# Mutating a nanobody against a Telluria group cytoplasmic protein

Target, a cytoplasmic protein from the Telluria group (possibly one domain): MKTEVAQELSNQLSDILGQLDNSVRLVMENCKEEEFHSFREGIGKVMGALVLDVMEPLYATNPEVKPADYA

Starting nanobody binder, numbered sequentially: QVQLVESGGGLVQAGGSLRLSCAASRRTLVILSSAWFRQAPGKEREFVAKIETFFGGTTYGDSVKGRFTISRDKGKNTVYLQMDSLKPEDTAVYYCAASRWLYAGTSEKEYDYWGQGTQVTVSS

The two are predicted to dock like this:
């Protein structure tokens, strides 16, 4: 994969991860406890898959585009 | 499944410092919240500190605020507890805990995985 493409993917995936986290905070601050618990469970699974199945393989083959603050 | 292993415990004089480490052995599941708990003899287990893996901040128990710092090693699946200005009342077995929930709270019920504990003893 060209570094230019890997960099753009890293930017897009990092933005997606941030928006997933933002959605959980929105529910946490504005919804009932049972709605929060259910929603964070669902989003947690999505974030897990995004990180393990997509982002980790990208950074394993293109470590030069890995953000310094990537977990 | 996740295996958590604590290290760095020991004996230290009051006013001293110690750093605990918690290593996860394998990434078969993403850990989204991590915490330290402690249990002194004859007492219930108490919350010490927590950290959100990606974008969340840290939270500290009142008795350790300003003295203890929880952190993560970027690129490793390792959580640390830096303990400064230690007091005899900090003597306890310290447990690492992990959760697959974003924004896990301060209750031990919210944490799915636990280490075996490491002893910290602070002498006067």
């Amino acid at each position: 994969m060209k570094t230019e493409v890997a960099q753009e993917l890293s930017n897009q995936l990092s933005d997606i991860l941030g928006q997933l986290d933002n959605s959980v905070r929105l529910v946490m601050e504005n919804c009932k406890e049972e709605e929060f618990h259910s929603f964070r469970e669902g989003i947690g699974k999505v974030m897990g898959a995004l990180v393990l199945d997509v982002m980790e393989p990208l950074y394993a083959t293109n470590p030069e585009v890995k953000p310094a603050d990537y977990a | 499944q996740v295996q958590l292993v604590e290290s760095g415990g020991g004996l230290v004089q009051a006013g001293g410092s110690l750093r605990l480490s918690c290593a996860a052995s394998r990434r078969t599941l993403v850990i989204l919240s991590s915490a330290w708990f402690r249990q002194a003899p004859g007492k219930e287990r108490e919350f010490v500190a927590k950290i959100e893996t990606f974008f969340g901040g840290t939270t500290y128990g009142d008795s350790v605020k300003g003295r203890f710092t929880i952190s993560r090693d970027k690129g490793k699946n390792t959580v640390y507890l830096q303990m400064d200005s230690l007091k005899p009342e900090d003597t306890a077995v310290y447990y690492c805990a992990a959760s697959r929930w974003l924004y896990a709270g301060t209750s031990e019920k919210e944490y799915d995985y636990w280490g075996q504990g490491t002893q910290v003893t602070v002498s006067s």

All structures and binding effects described here were computed, not measured.

## Round 1

With F to L at position 55, L to M at 102 and Y to S at 103, the binder was predicted to fall far below the starting design, which remained the working design. In CDR2, F55 had packed against target L17, G18 and D21. In CDR3, L102 had touched target V24 and M47, while Y103 had hydrogen-bonded to target D21 and lain against V24, R25 and M28. The variant could not be placed reliably, perhaps because serine left that surface uncovered.

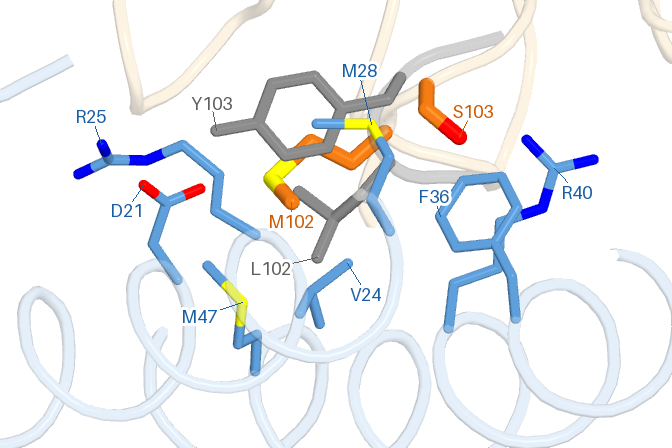
Positions 103 (Y to S) and 102 (L to M), overlaid on the earlier pose near target D21, V24 and M47, with old side chains gray, new ones orange and target residues blue. Here and below, any dashes link polar atoms that lie close in one sampled model; the discussion ignores those that don't recur across predictions.

## Round 2

R to K at position 27, Y to F at 103 and E to R at 110 were assessed; the binder was predicted to badly underperform the working design. Its pose became uncertain. R27 in CDR1 had formed a salt bridge with target E56, and E110 in CDR3 with target R40. Lysine kept its predecessor's charge, but arginine at 110 may have repelled target R40.

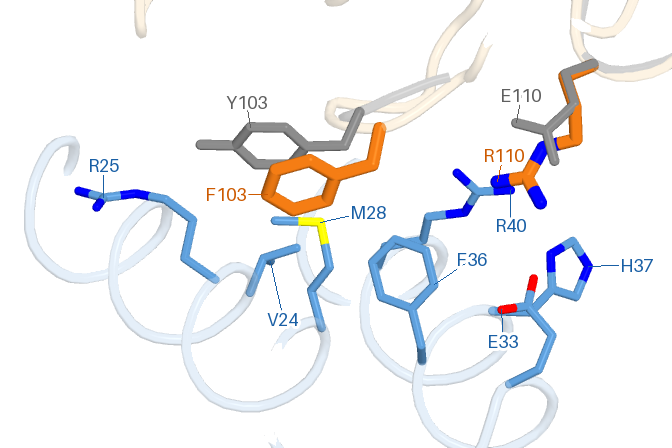
Positions 103 (Y to F) and 110 (E to R), overlaid on the earlier pose near target M28, E33 and R40.

## Round 3

With V to A at position 30 and Y to F at 103, predicted binding was far weaker, and no dependable pose emerged. V30 in CDR1 had made no steady contact, so suspicion fell on the missing hydroxyl at 103, which could no longer bond to target D21.

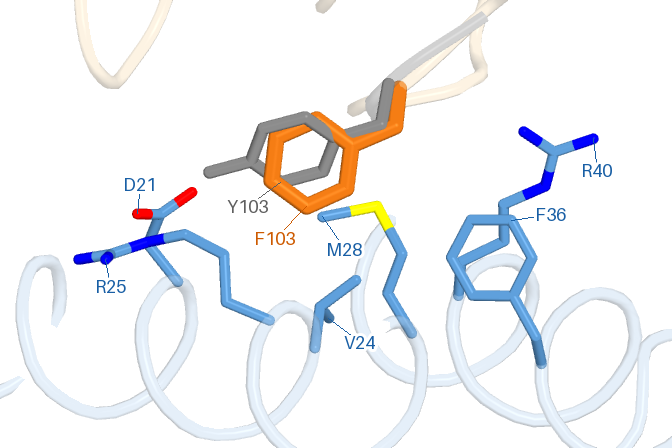
Position 103 (Y to F), overlaid on the earlier pose near target D21 and R25.

## Round 4

With F to I at position 54, F to P at 55 and A to Y at 104 in place, the modelled binder trailed the working design by far. F54 had nestled against target L17, M47, V51 and A71, while A104 had only grazed target R40. Losing the ring at 54 or crowding 104 could explain why the binder found no clear position.

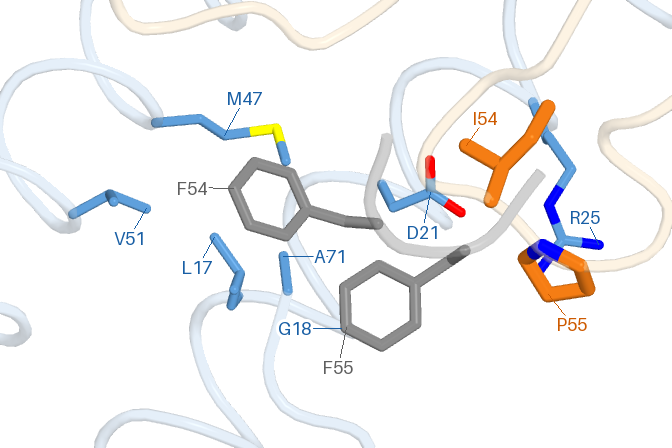
Positions 54 (F to I) and 55 (F to P), overlaid on the earlier pose near target L17, M47 and V51.

## Round 5

L to A at position 32, W to R at 101 and Y to P at 103 were assessed; the binder fared far worse in the prediction. L32 had covered target G44, and W101 had rested on target R40 and E41. The pose was unresolved, plausibly because the mutations stripped away nonpolar surface and brought positive charge near target R40.

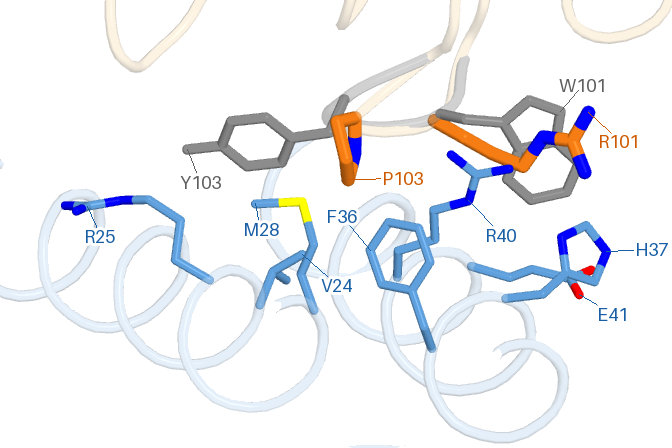
Positions 103 (Y to P) and 101 (W to R), overlaid on the earlier pose near target M28, R40 and E41.

## Round 6

With R to E at position 27 and A to I at 104, the binder was expected to bind far less tightly. Its placement was unreliable. Glutamate may have repelled target E56, arginine's former partner, or isoleucine may have been too bulky beside target R40.

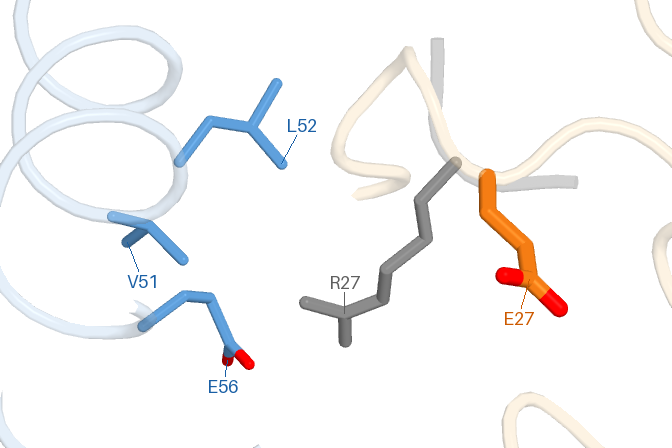
Position 27 (R to E) near target L52 and E56.

## Round 7

With T to R at position 28, L to K at 29 and Y to F at 103 in place, the binder was computed to lag far behind the working design. T28 had lacked a steady contact, and L29 had merely brushed target L52. The missing hydroxyl again accompanied an uncertain pose, although the added CDR1 charges may have contributed.

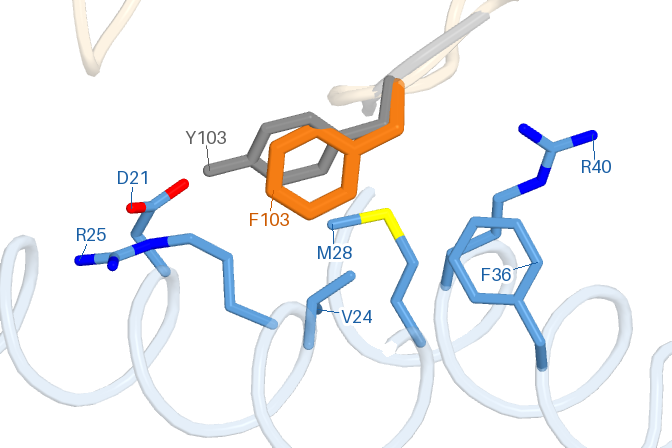
Position 103 (Y to F), overlaid on the earlier pose near target D21, V24 and M28.

## Round 8

L to F at position 29, F to M at 54 and E to V at 110 were assessed; predicted performance dropped sharply, leaving no trustworthy pose. Flexible methionine may have filled the patch around target M47 and V51 less well than a flat ring, and valine could not pair with target R40.

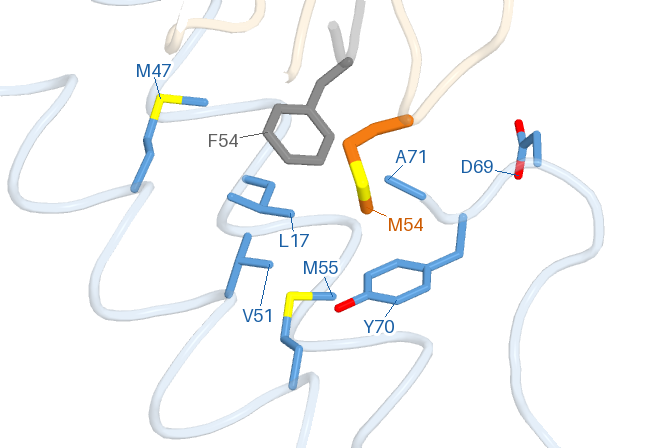
Position 54 (F to M) near target L17, M47 and V51.

## Round 9

With W to Y at position 101, Y to W at 103 and E to W at 110, modelled binding was much weaker. The binder's position could not be established. Tryptophan at 103 was possibly too large to reproduce tyrosine's fit against target D21 and V24, and at 110 it removed the charge facing target R40.

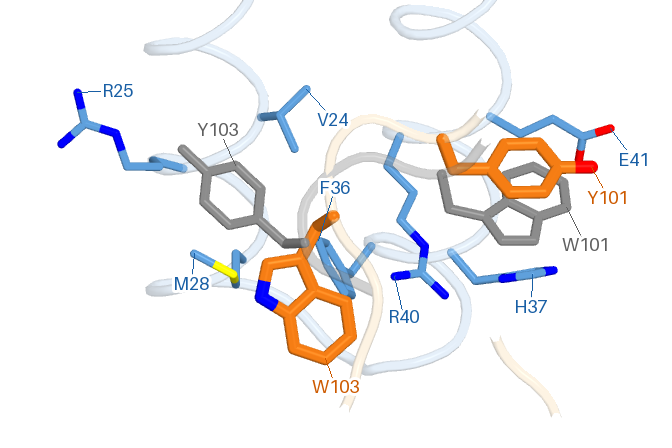
Positions 103 (Y to W) and 101 (W to Y), overlaid on the earlier pose near target V24, R40 and E41.

## Round 10

With V to L at position 30 and Y to N at 103 in place, the binder was predicted to do far worse than the working design. No convincing complex emerged. Asparagine can form hydrogen bonds, but probably lacked the reach and ring needed to span target D21 and M28.

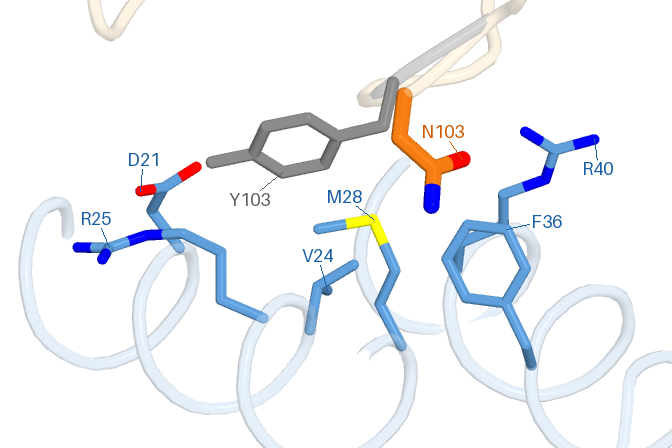
Position 103 (Y to N), overlaid on the earlier pose near target D21 and M28.

## Round 11

L to I at position 32 and L to P at 102 were assessed; the binder was predicted to underperform the working design, still the starting sequence. I32 touched target M47 as well as G44. P102 packed against target V24, R40 and G44, but lacked leucine's contact with M47 and its backbone hydrogen bond to R40. These exchanges did not reveal which mutation was costly.

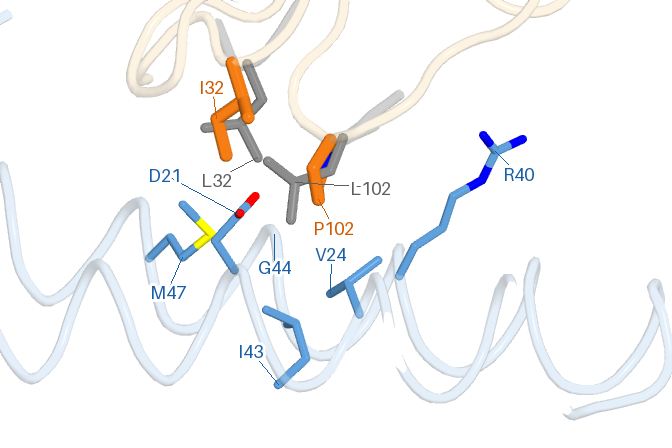
Positions 102 (L to P) and 32 (L to I) near target V24, G44 and M47.

## Round 12

With R to F at position 27, V to I at 30 and L to S at 102, expected binding weakened greatly, and the pose was indeterminate. Small, polar serine was probably a poor partner for nonpolar target V24. The salt bridge to target E56 also became impossible.

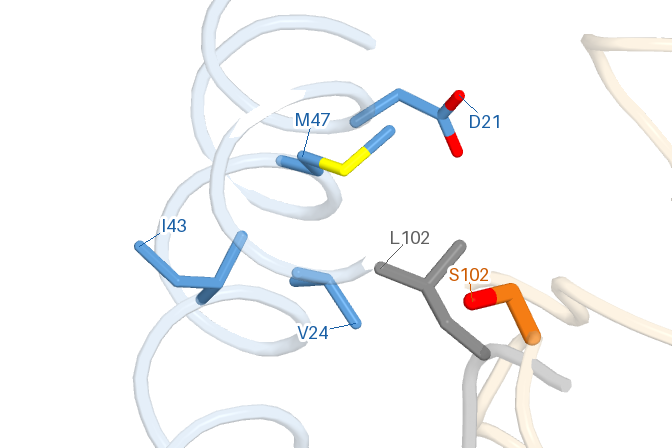
Position 102 (L to S), overlaid on the earlier pose near target V24 and M47.

## Round 13

With F to S at position 55 and L to P at 102 in place, the binder was predicted to outbind the working design, and both mutations were kept. S55 only skimmed target D21, P102 retained contact with target V24, and binder F54 traded target V51 for D21. The sparser contacts did not explain the gain. Serine may have suited acidic D21, or proline may have stiffened CDR3, although proline had also featured in round 11's decline.

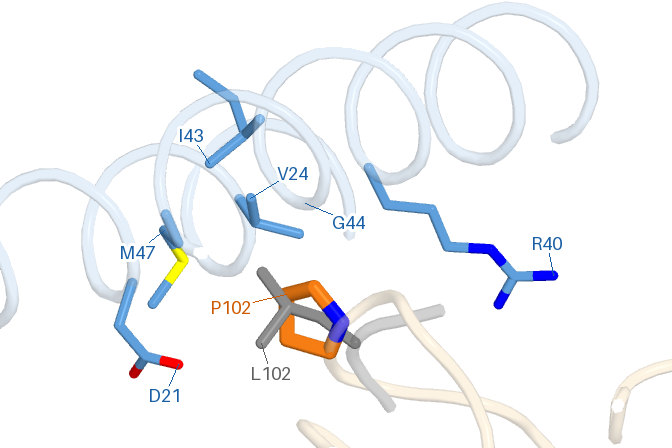
Position 102 (L to P) near target V24 and R40.

## Round 14

P to L at position 102 and Y to Q at 103 were assessed; the binder fell far short of the new working design in the prediction, and both were discarded. No credible pose remained. Leucine had been tolerated originally, so the likelier cause was losing Y103, which had bonded to target D21 and by now also touched target F36.

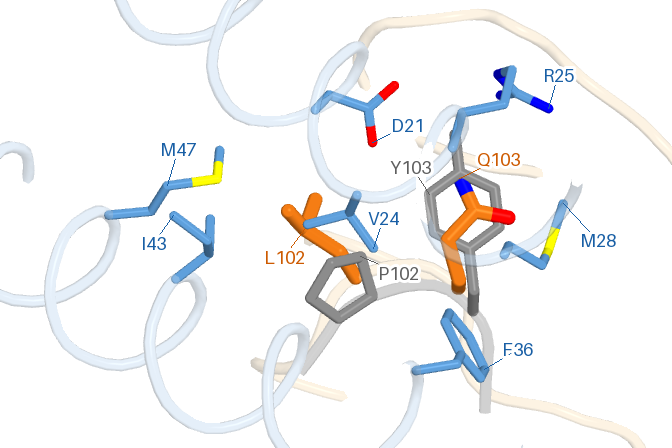
Positions 103 (Y to Q) and 102 (P to L) near target D21, V24 and F36.

## Round 15

With L to Y at position 32 and T to I at 53, the binder was predicted to bind less tightly, so the working design stood. Y32 kept leucine's packing on target G44 and M47 and added hydrogen bonds to the target backbone at G44 and G48. I53, like threonine, hardly reached target A71. Binder F54 shifted from target D21 to V51, and framework R72 and G75 bonded to the target's tail. The contacts offered no clear explanation, though burying a hydroxyl can cost more than its bonds repay.

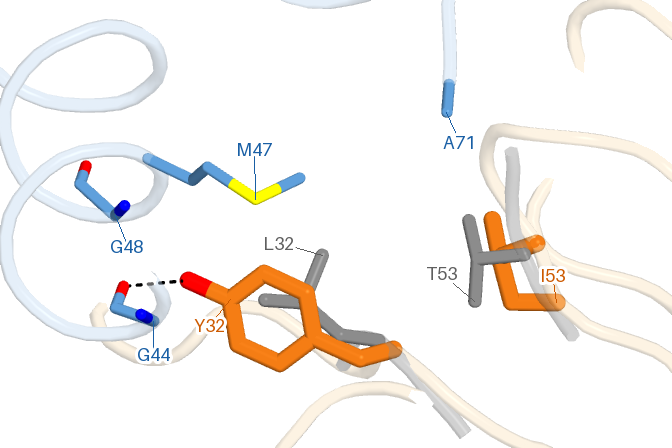
Positions 32 (L to Y) and 53 (T to I) near target G44, G48 and A71.

## Round 16

With R to L at position 27, L to F at 32 and W to Y at 101 in place, the binder was predicted to outbind the working design by a wide margin, and all three were kept. L27 gave up arginine's bonds to target E56 and A71. F32 packed on target G44 and M47, where glycine's lack of a side chain plausibly left room for a ring. Y101 preserved packing on target R40 and E41 and added a backbone hydrogen bond to R40.

Target R40 also gained a bond from binder S99, while losing those from binder Y103 and E110. Binder F54 returned from target D21 to V51, and binder R72 bonded to the backbone of target A71. No single mutation could be credited.

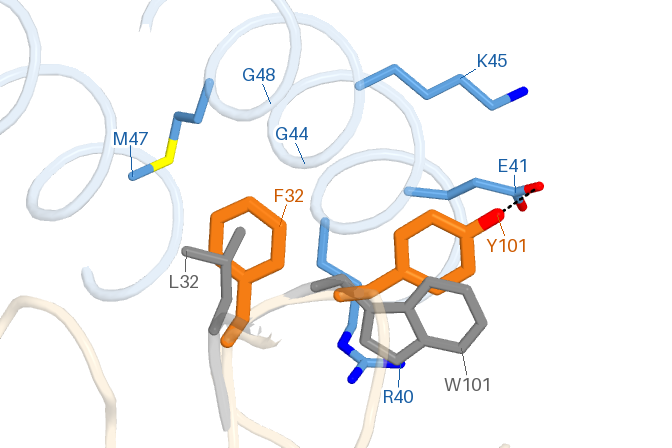
Positions 101 (W to Y) and 32 (L to F) near target R40, E41, G44 and M47.

## What the predictions favored

The best design carried L27, F32, S55, Y101 and P102, and was predicted to far surpass the start, with a confidently modelled interface.

Final sequence: QVQLVESGGGLVQAGGSLRLSCAASRLTLVIFSSAWFRQAPGKEREFVAKIETFSGGTTYGDSVKGRFTISRDKGKNTVYLQMDSLKPEDTAVYYCAASRYPYAGTSEKEYDYWGQGTQVTVSS

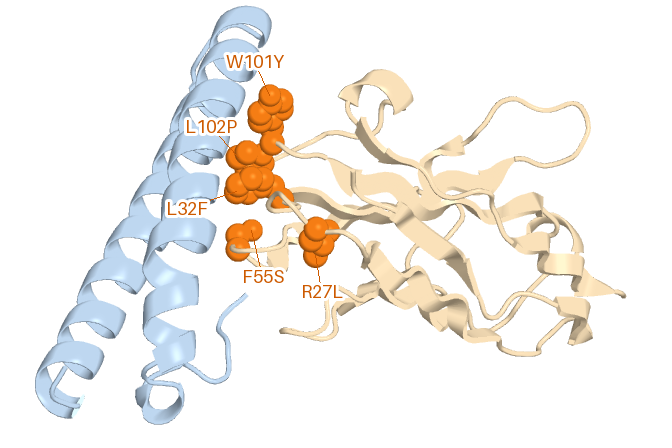
The final complex, with the target pale blue, the binder pale orange and the mutated side chains as orange spheres.

The predictions favored aromatic side chains against the target's helices. Binder Y103 supplied a ring for target V24, M28 and F36 and hydrogen bonds to D21 and R25. Binder F54 covered target L17, M47, V51 and A71, while binder F32 lay over target G44 and M47, and binder V30 added nonpolar packing on target G48, V51 and L52. Around target R40, the favored arrangement combined hydrogen bonding from binder S99 with packing and backbone bonds from Y101 and P102. Framework R72, K74 and G75 held the target's tail.

The ring at binder position 55 and the salt bridges from 27 and 110 appeared dispensable. The predictions argued against replacing Y103 or F54, enlarging A104, or placing like charges opposite target R40 or E56, although each such mutation was tested only alongside others.